Mutations in a minibinder against the nucleoside diphosphate kinase regulator

The binder covered a surface of the nucleoside diphosphate kinase regulator formed by helices, short strands and loops. This surface offered prolines and aliphatic side chains for packing, exposed backbone for hydrogen bonds, and scattered charges. All structures and binding effects described here were computed, not measured.

Target sequence: MATLPSIIINRLDAERLERLIDRVAATDRQVAEQLEDELERAEVVEPHEVPADIVSMNSRVEFTDLTRQQTLMRTLVYPHALPGQQDGLSVLAPLGAALLGLKVGSLIEWRLPDGSLHEVRIEALHYQPESAGDLHR

Starting binder sequence: HNENLSEEEKRRIYRIKFLAILRVLLKIVRKLLKKGIVSEEQMEEFLKFAIRVYEQGISPRIAFIFLYEYMEEKFPGI

Computed backbone of the complex, before any changes:
Amino acid sequence: MATLPSIIINRLDAERLERLIDRVAATDRQVAEQLEDELERAEVVEPHEVPADIVSMNSRVEFTDLTRQQTLMRTLVYPHALPGQQDGLSVLAPLGAALLGLKVGSLIEWRLPDGSLHEVRIEALHYQPESAGDLHR
Amino acid sequence: HNENLSEEEKRRIYRIKFLAILRVLLKIVRKLLKKGIVSEEQMEEFLKFAIRVYEQGISPRIAFIFLYEYMEEKFPGI
Repeated sequence: MATLPSIIINRLDAERLERLIDRVAATDRQVAEQLEDELERAEVVEPHEVPADIVSMNSRVEFTDLTRQQTLMRTLVYPHALPGQQDGLSVLAPLGAALLGLKVGSLIEWRLPDGSLHEVRIEALHYQPESAGDLHR
Repeated sequence: HNENLSEEEKRRIYRIKFLAILRVLLKIVRKLLKKGIVSEEQMEEFLKFAIRVYEQGISPRIAFIFLYEYMEEKFPGI
């Protein structure tokens, strides 16, 4: 039986995401189920065990929209931090959910709100809490 | 669910639903503006945040929660 590729998430974020999914399920079950499916495929590790090239919560991620040939930088955030983080990308947004737990160099598809399908490549992490020693962030 | 709709129809439905929730919330903001509780600058920042939420494609139901919580945090009397 073939297995789907896993994503890597630290244990603290796995716990936080479980609580977020429960809260979101009361509001939009479809979004909650999609995020829950991703979390169920995750390899959950201790914060210090997260490889430095994995997109984690609160990471500052550089990625290229290959369809537009535009490079963007966003910080992947939980909902409460979105208003105060000008470069924030919500983990509840389609792109945010797609980036979580992936390795630098990964290629993903992003369906924009206008319905168009863009190809996105993860270029670099400019901050990752785990590798910066911020193990409780 | 929207599984059988074209991409263009899904985009139009998303826009319509998002604008509907924004109109509801803007009625509240305009009342606060008239009372002097919220400034025009604060309303402009709220609208900038709403645009950021719209551009990320966050589902309209979740977007309503994000925008309402923004109002609770930033606007007195909510």

The 78-residue binder met the target with three helices and a loop. Each variant was made from the best design so far, called the working design, and compared with it. All mutations were in the binder.

The first variant combined E7R, R52K and E69H. Glu7 had formed a salt bridge with target Arg111, Arg52 had hydrogen-bonded to the backbone of target Leu82 and Gln85, and Glu69 had no steady contact. The variant was likely a much poorer binder and could not be placed reliably on the target. Lysine may not reproduce arginine's hydrogen bonds, but no mutation could be singled out.

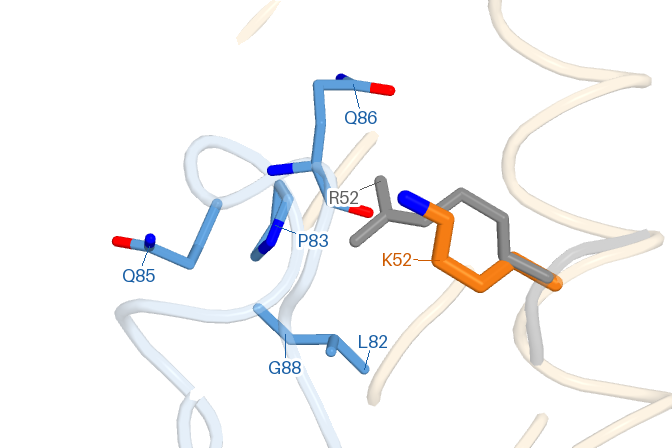
R52K overlaid on the earlier pose near target Leu82 and Gln85, with the old side chain gray, the new one orange and target residues blue. These views use one predicted model apiece and draw its polar contacts as dashes; the text follows the consensus of the predictions, so the two can differ.

Q56M and I58L came next. Gln56 had hydrogen-bonded to the backbone of target Gly88 and Ser90, and Ile58 had rested against target Ala93. According to the prediction, the pair made the binder far worse at holding the target. No dependable pose emerged, possibly because methionine lacks the amide that made those bonds.

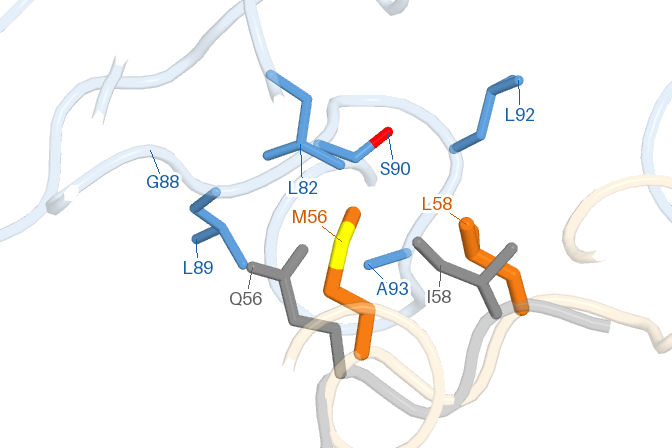
Q56M and I58L overlaid on the earlier pose near target Gly88, Ser90 and Ala93.

F49V and R52H changed the phenylalanine lying against target Leu82 and Pro83 and the backbone-binding arginine. The pair hurt computed binding severely. Val49 reached only Pro83, while His52 touched Leu82 but hydrogen-bonded only to Gln85. Contacts gained elsewhere apparently did not compensate for the shorter side chains.

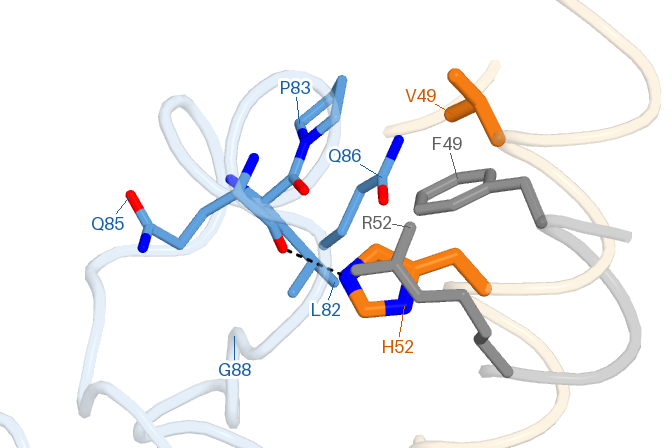
F49V and R52H beside target Leu82, Pro83 and Gln85.

Another variant carried K31R, I65M and E69D. Of the old residues, only Ile65 met the target, grazing its Thr27. This was likely a better binder and became the working design. Met65 brushed target Leu92 and the other two made no steady contact, so the contacts did not explain the gain.

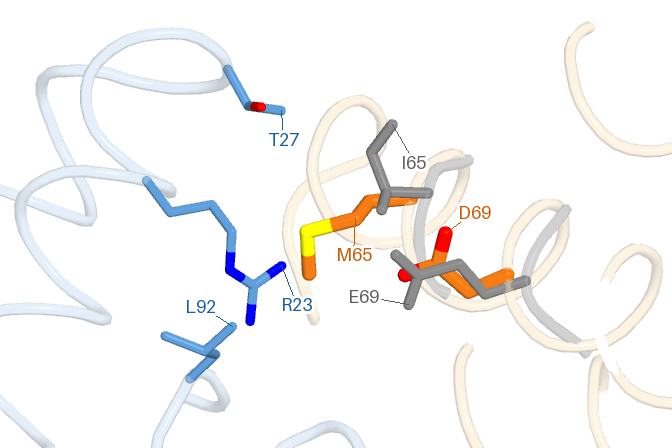
I65M and E69D near target Arg23, Thr27 and Leu92.

Y54L and R61H replaced a tyrosine that grazed target Pro113 and an arginine lying against target Thr27 and Asp28. They were predicted to weaken the binder's hold greatly. Leu54 had no steady contact, His61 only brushed Thr27, and binder Ile62 and Phe66 each lost a leucine partner on the target. Histidine was perhaps too short, and too weakly charged, to replace arginine beside an aspartate.

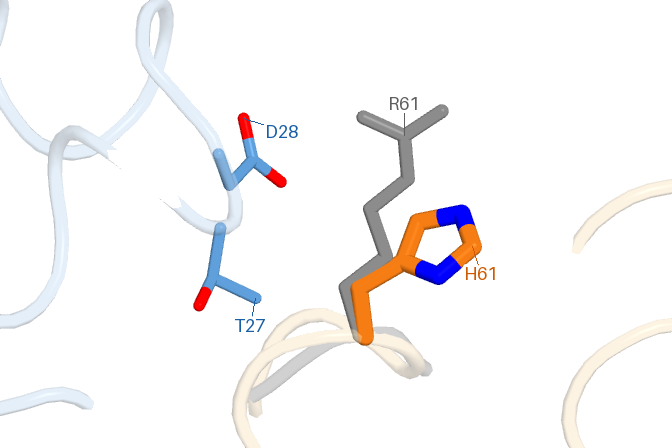
R61H beside target Thr27 and Asp28.

F66Y was tested with D69E and E73D. Phe66 had sat against target Pro79, Leu82 and Leu92, whereas neither acidic residue had a steady partner. The set hurt modelled binding. Tyr66 gained a hydrogen bond to target Ser90 but lost Leu92, suggesting that a hydroxyl was a poor trade for nonpolar packing here.

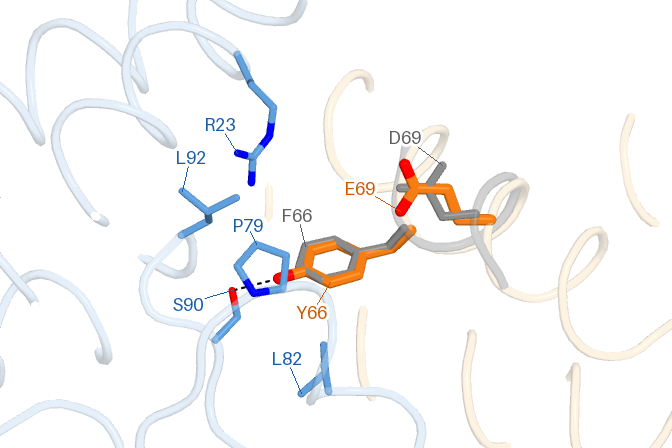
F66Y and D69E near target Arg23, Pro79, Leu82, Ser90 and Leu92.

Y54R and S59A altered the tyrosine near target Pro113 and a loop serine hydrogen-bonded to target Asp28. The result was likely a far poorer binder, with an uncertain pose. Alanine cannot make that bond, although the loss of Tyr54, shared with an earlier variant, may also have mattered.

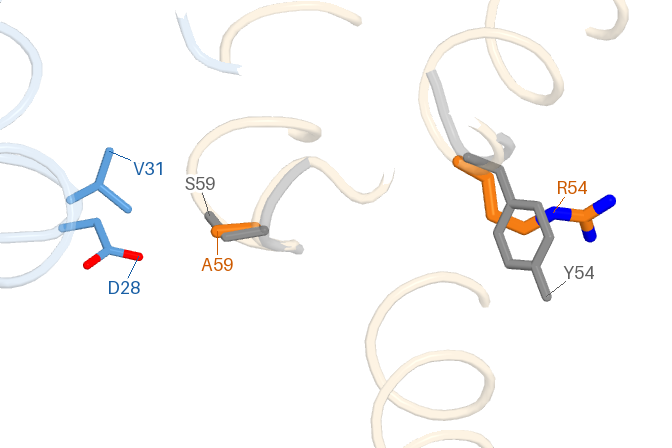
S59A and Y54R, shown with target Asp28 and Val31.

R11E, E55R and Q56K followed. Arg11 had leaned on target Asp114, Glu55 had grazed target Pro113, and Gln56 had bonded to the target backbone. The prediction was a much weaker hold, with no reliable placement. Glu11 would bring a like charge toward Asp114, and lysine, unlike glutamine, cannot accept a hydrogen bond through its side chain.

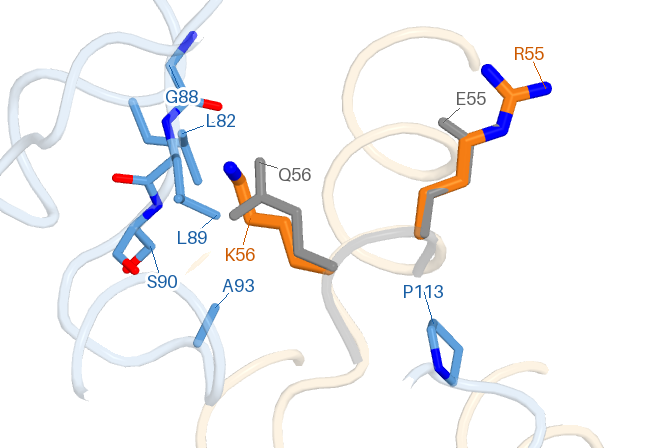
Q56K and E55R overlaid on the earlier pose near target Gly88, Ser90 and Pro113.

E7R was then paired with G57A, changing the partner of target Arg111 and a loop glycine lightly touching target Pro94 and Pro113. The pair hurt predicted binding badly and left the pose unresolved. The loop may have needed glycine's small size or backbone freedom, though its role was not isolated.

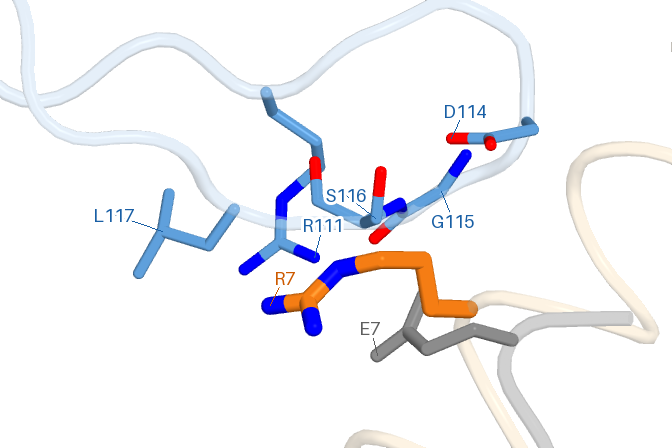
E7R overlaid on the earlier pose near target Arg111, Asp114 and Ser116.

E7K and F66N replaced the same glutamate and the ring resting on target Pro79, Leu82 and Leu92. The variant was likely a much poorer binder, and no convincing complex formed. A small polar asparagine was plausibly ill suited to that nonpolar patch.

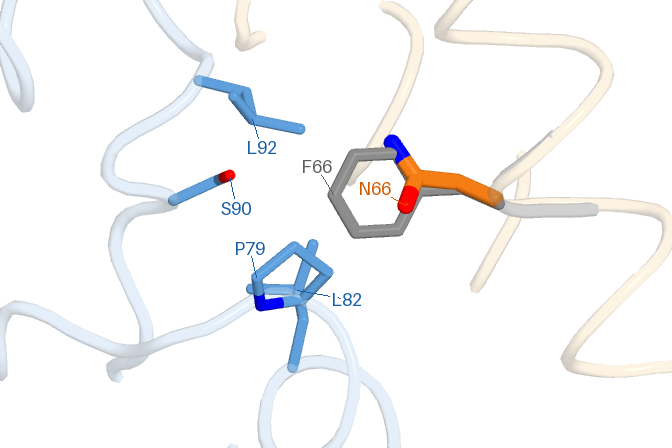
F66N overlaid on the earlier pose near target Pro79, Leu82 and Leu92.

I62E and F66K changed the isoleucine contacting target Thr27, Asp28, Val31 and Leu92, together with the nearby phenylalanine. According to the prediction, they made the binder far worse at holding the target, again without a trustworthy pose. Burying charges against largely nonpolar groups was probably costly, and Glu62 would also have faced Asp28.

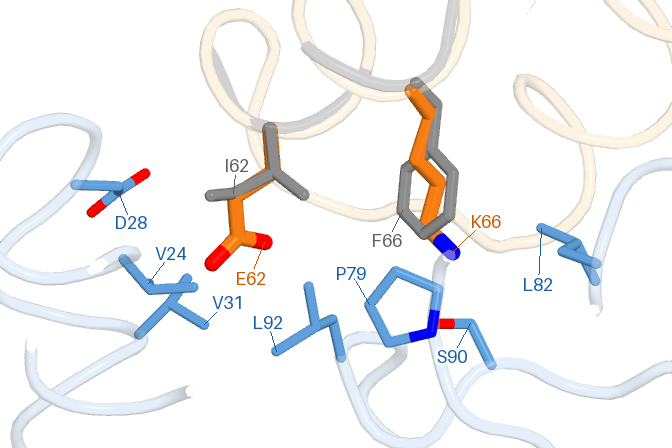
I62E and F66K overlaid on the earlier pose near target Asp28, Val31, Pro79 and Leu92.

E7R was next combined with R12E. Glu7 had paired with target Arg111 and touched target Gly115, while Arg12 had no steady contact. The mutations helped computed binding, and both entered the working design. Arg7 lay against target Asp114 and Ser116, and binder Lys10 also reached Asp114. Positive side chains near this aspartate may have made up for the lost salt bridge. The earlier losses with E7R therefore probably depended on its companion mutations.

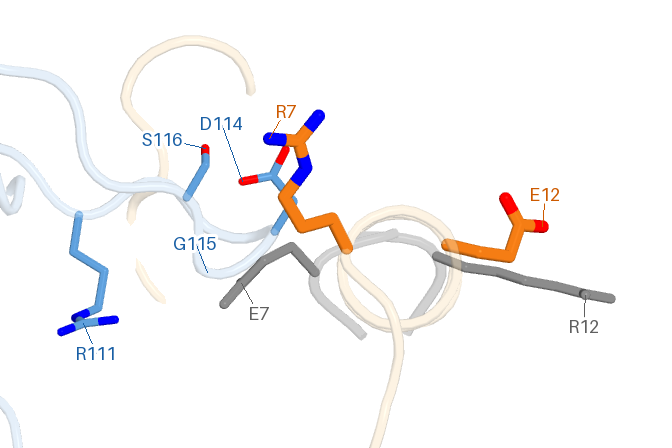
E7R and R12E, shown with target Arg111, Asp114 and Ser116.

L33M, M43A and I62V changed two residues without steady contacts and the isoleucine now touching target Val24, Thr27, Asp28 and Leu92. The variant was likely on par with the working design and was not kept. Val62 contacted target Asp28, Val31 and Leu92, so a smaller branched side chain seemed to be tolerated.

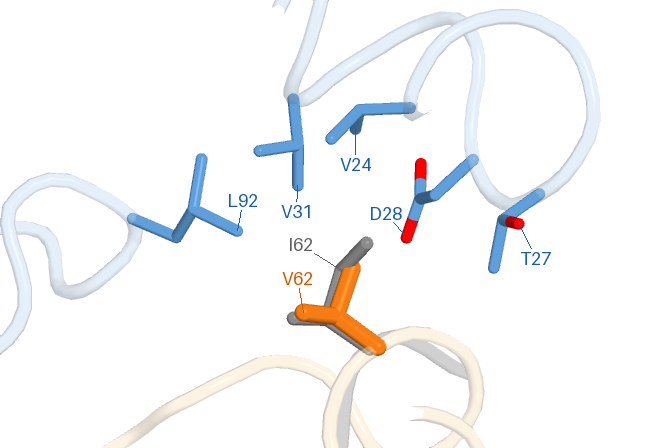
I62V among target Val24, Thr27, Asp28, Val31 and Leu92.

F49M and I62L replaced the ring on target Leu82 and Pro83 and the same isoleucine. They were predicted to loosen the binder's hold. Met49 kept both partners, but Leu62 exchanged target Leu92 for Val31, and binder Phe66 also lost Leu92. Leucine's different branching or methionine's flexibility may have impaired the fit.

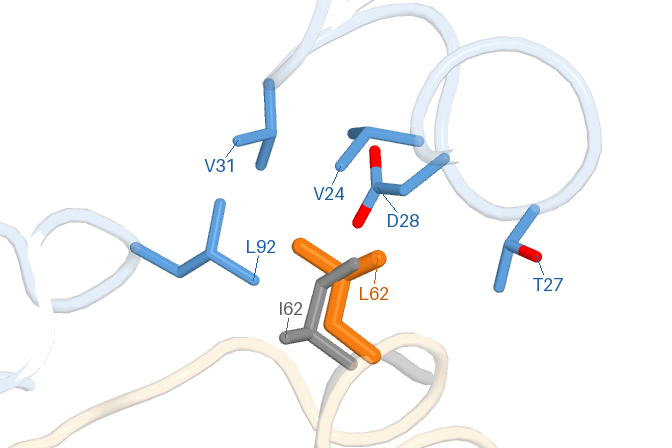
I62L among target Val24, Thr27, Asp28, Val31 and Leu92.

Q56G was tested with I62L, removing the glutamine bonded to target Gly88 and Ser90 and the isoleucine against target Leu92. This hurt modelled binding severely and gave no credible pose. Since the previous variant had stayed in place with Leu62, the missing glutamine was the likelier cause.

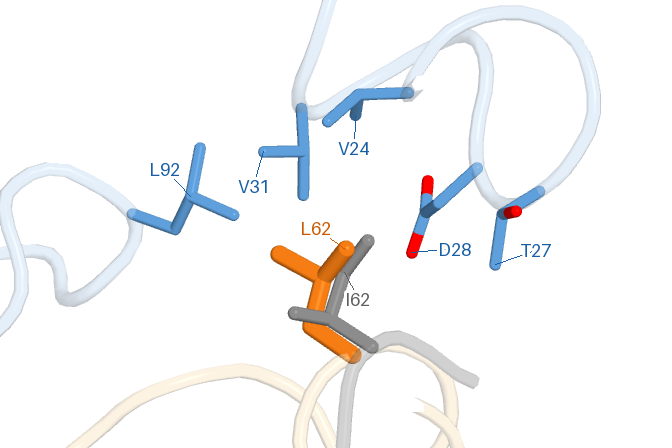
I62L overlaid on the earlier pose near target Val24, Asp28 and Leu92.

I58K and Y70W changed residues resting on target Ala93 and Pro83, respectively. The variant was likely a far poorer binder and could not be positioned with confidence. A charge beside alanine or a bulkier ring beside proline could each have been responsible.

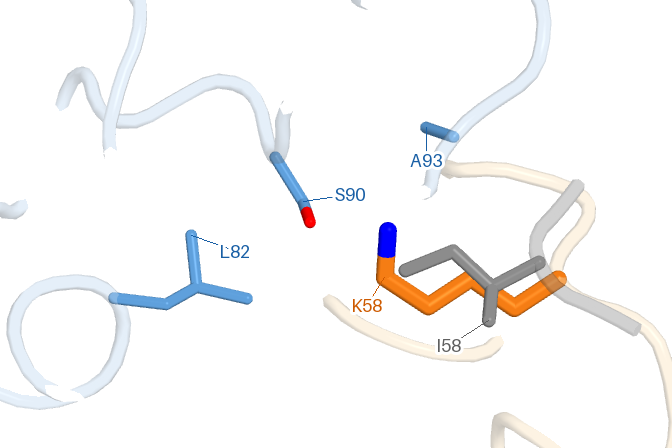
I58K overlaid on the earlier pose near target Ser90 and Ala93.

Y14F and G57T altered a tyrosine lying on target Pro113 and the loop glycine grazing it. The computed hold on the target became much weaker. Neither new residue made steady contact, and binder Arg7 left target Asp114 and Ser116 for the like-charged Arg111. Loss of the hydroxyl or crowding in the loop may have displaced the first helix.

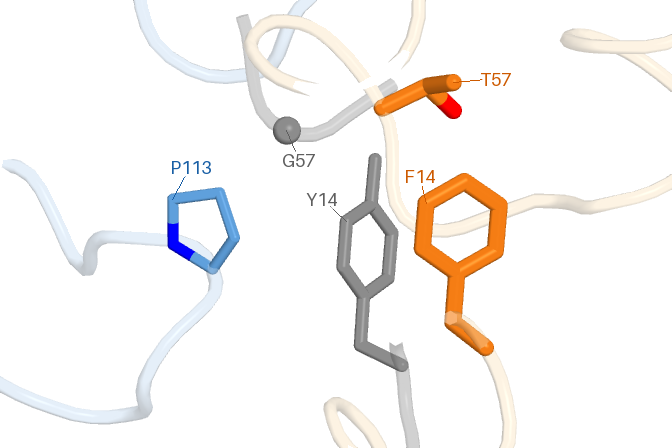
Y14F and G57T near target Pro113.

I62V was then paired with F66I. Both old residues had touched target Leu92, with Ile62 also against target Val24, Thr27 and Asp28, and Phe66 against target Pro79 and Leu82. The pair helped predicted binding and joined the working design. Val62 met target Asp28, Val31 and Leu92, and Ile66 kept only Pro79. Binder Met65 settled against target Arg23 and Val24, and binder Asp69 formed a salt bridge with Arg23, although binder Arg52 lost some contacts. The smaller side chains may have let the third helix seat differently. I62V had appeared in a neutral variant, which pointed to F66I or the combination.

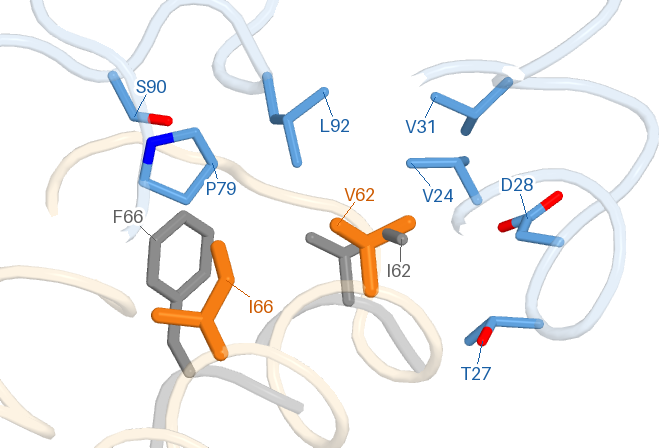
I62V and F66I near target Asp28, Val31, Pro79 and Leu92.

R11Y, R52Y and D69W replaced the salt-bridge partners of target Asp114 and Arg23 and the arginine bonded to target Leu82 and Gln85. The variant was likely a much poorer binder. Tyr11 still touched Asp114, Tyr52 bonded instead to the backbone of target Gln86 and Gly88, and Trp69 lay on target Arg23 and Pro79. Aromatic packing apparently could not offset the lost salt bridges and the loss of binder Met65's contacts.

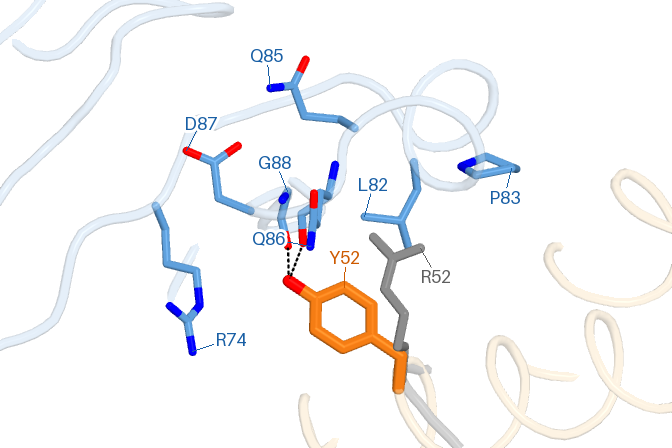
R52Y near target Leu82, Gln85, Gln86 and Gly88.

The best design carried E7R, R12E, K31R, I62V, I65M, F66I and E69D. It was predicted to bind far better than the starting design, with a confidently modelled interface.

Final binder sequence: HNENLSREEKREIYRIKFLAILRVLLKIVRRLLKKGIVSEEQMEEFLKFAIRVYEQGISPRVAFMILYDYMEEKFPGI

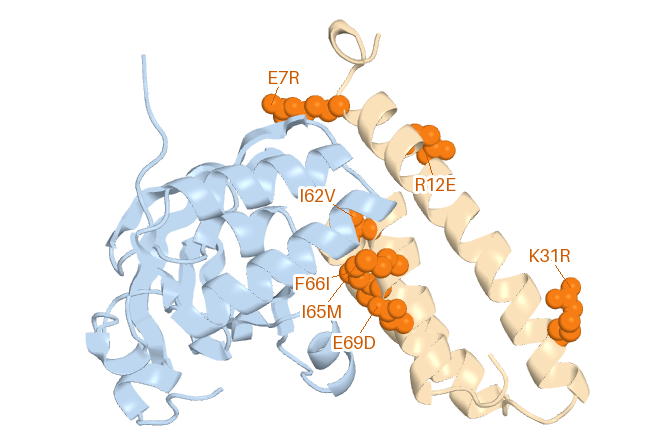
The final complex, with the target pale blue, the binder pale orange and side chains that differ from the start as orange spheres.

Because mutations always came in groups, preferences at single positions remained inferences. The predictions favored binder Arg52 and Gln56 for hydrogen bonds to the target backbone, with Phe49 and Tyr70 covering target Pro83. In the binder loop they favored Gly57, a nonpolar Ile58 against target Ala93, and Ser59 bonded to target Asp28. On the first helix they favored Arg7, Lys10 and Arg11 around target Asp114, and Tyr14 on target Pro113. On the third they favored Arg61 along target Thr27, modest branched nonpolar residues at 62 and 66, and Met65 and Asp69 beside target Arg23. They argued against polar or charged residues at binder positions 62 and 66, against replacing Arg52, Tyr54, Gln56 or Gly57, and against trading salt bridges for aromatic bulk.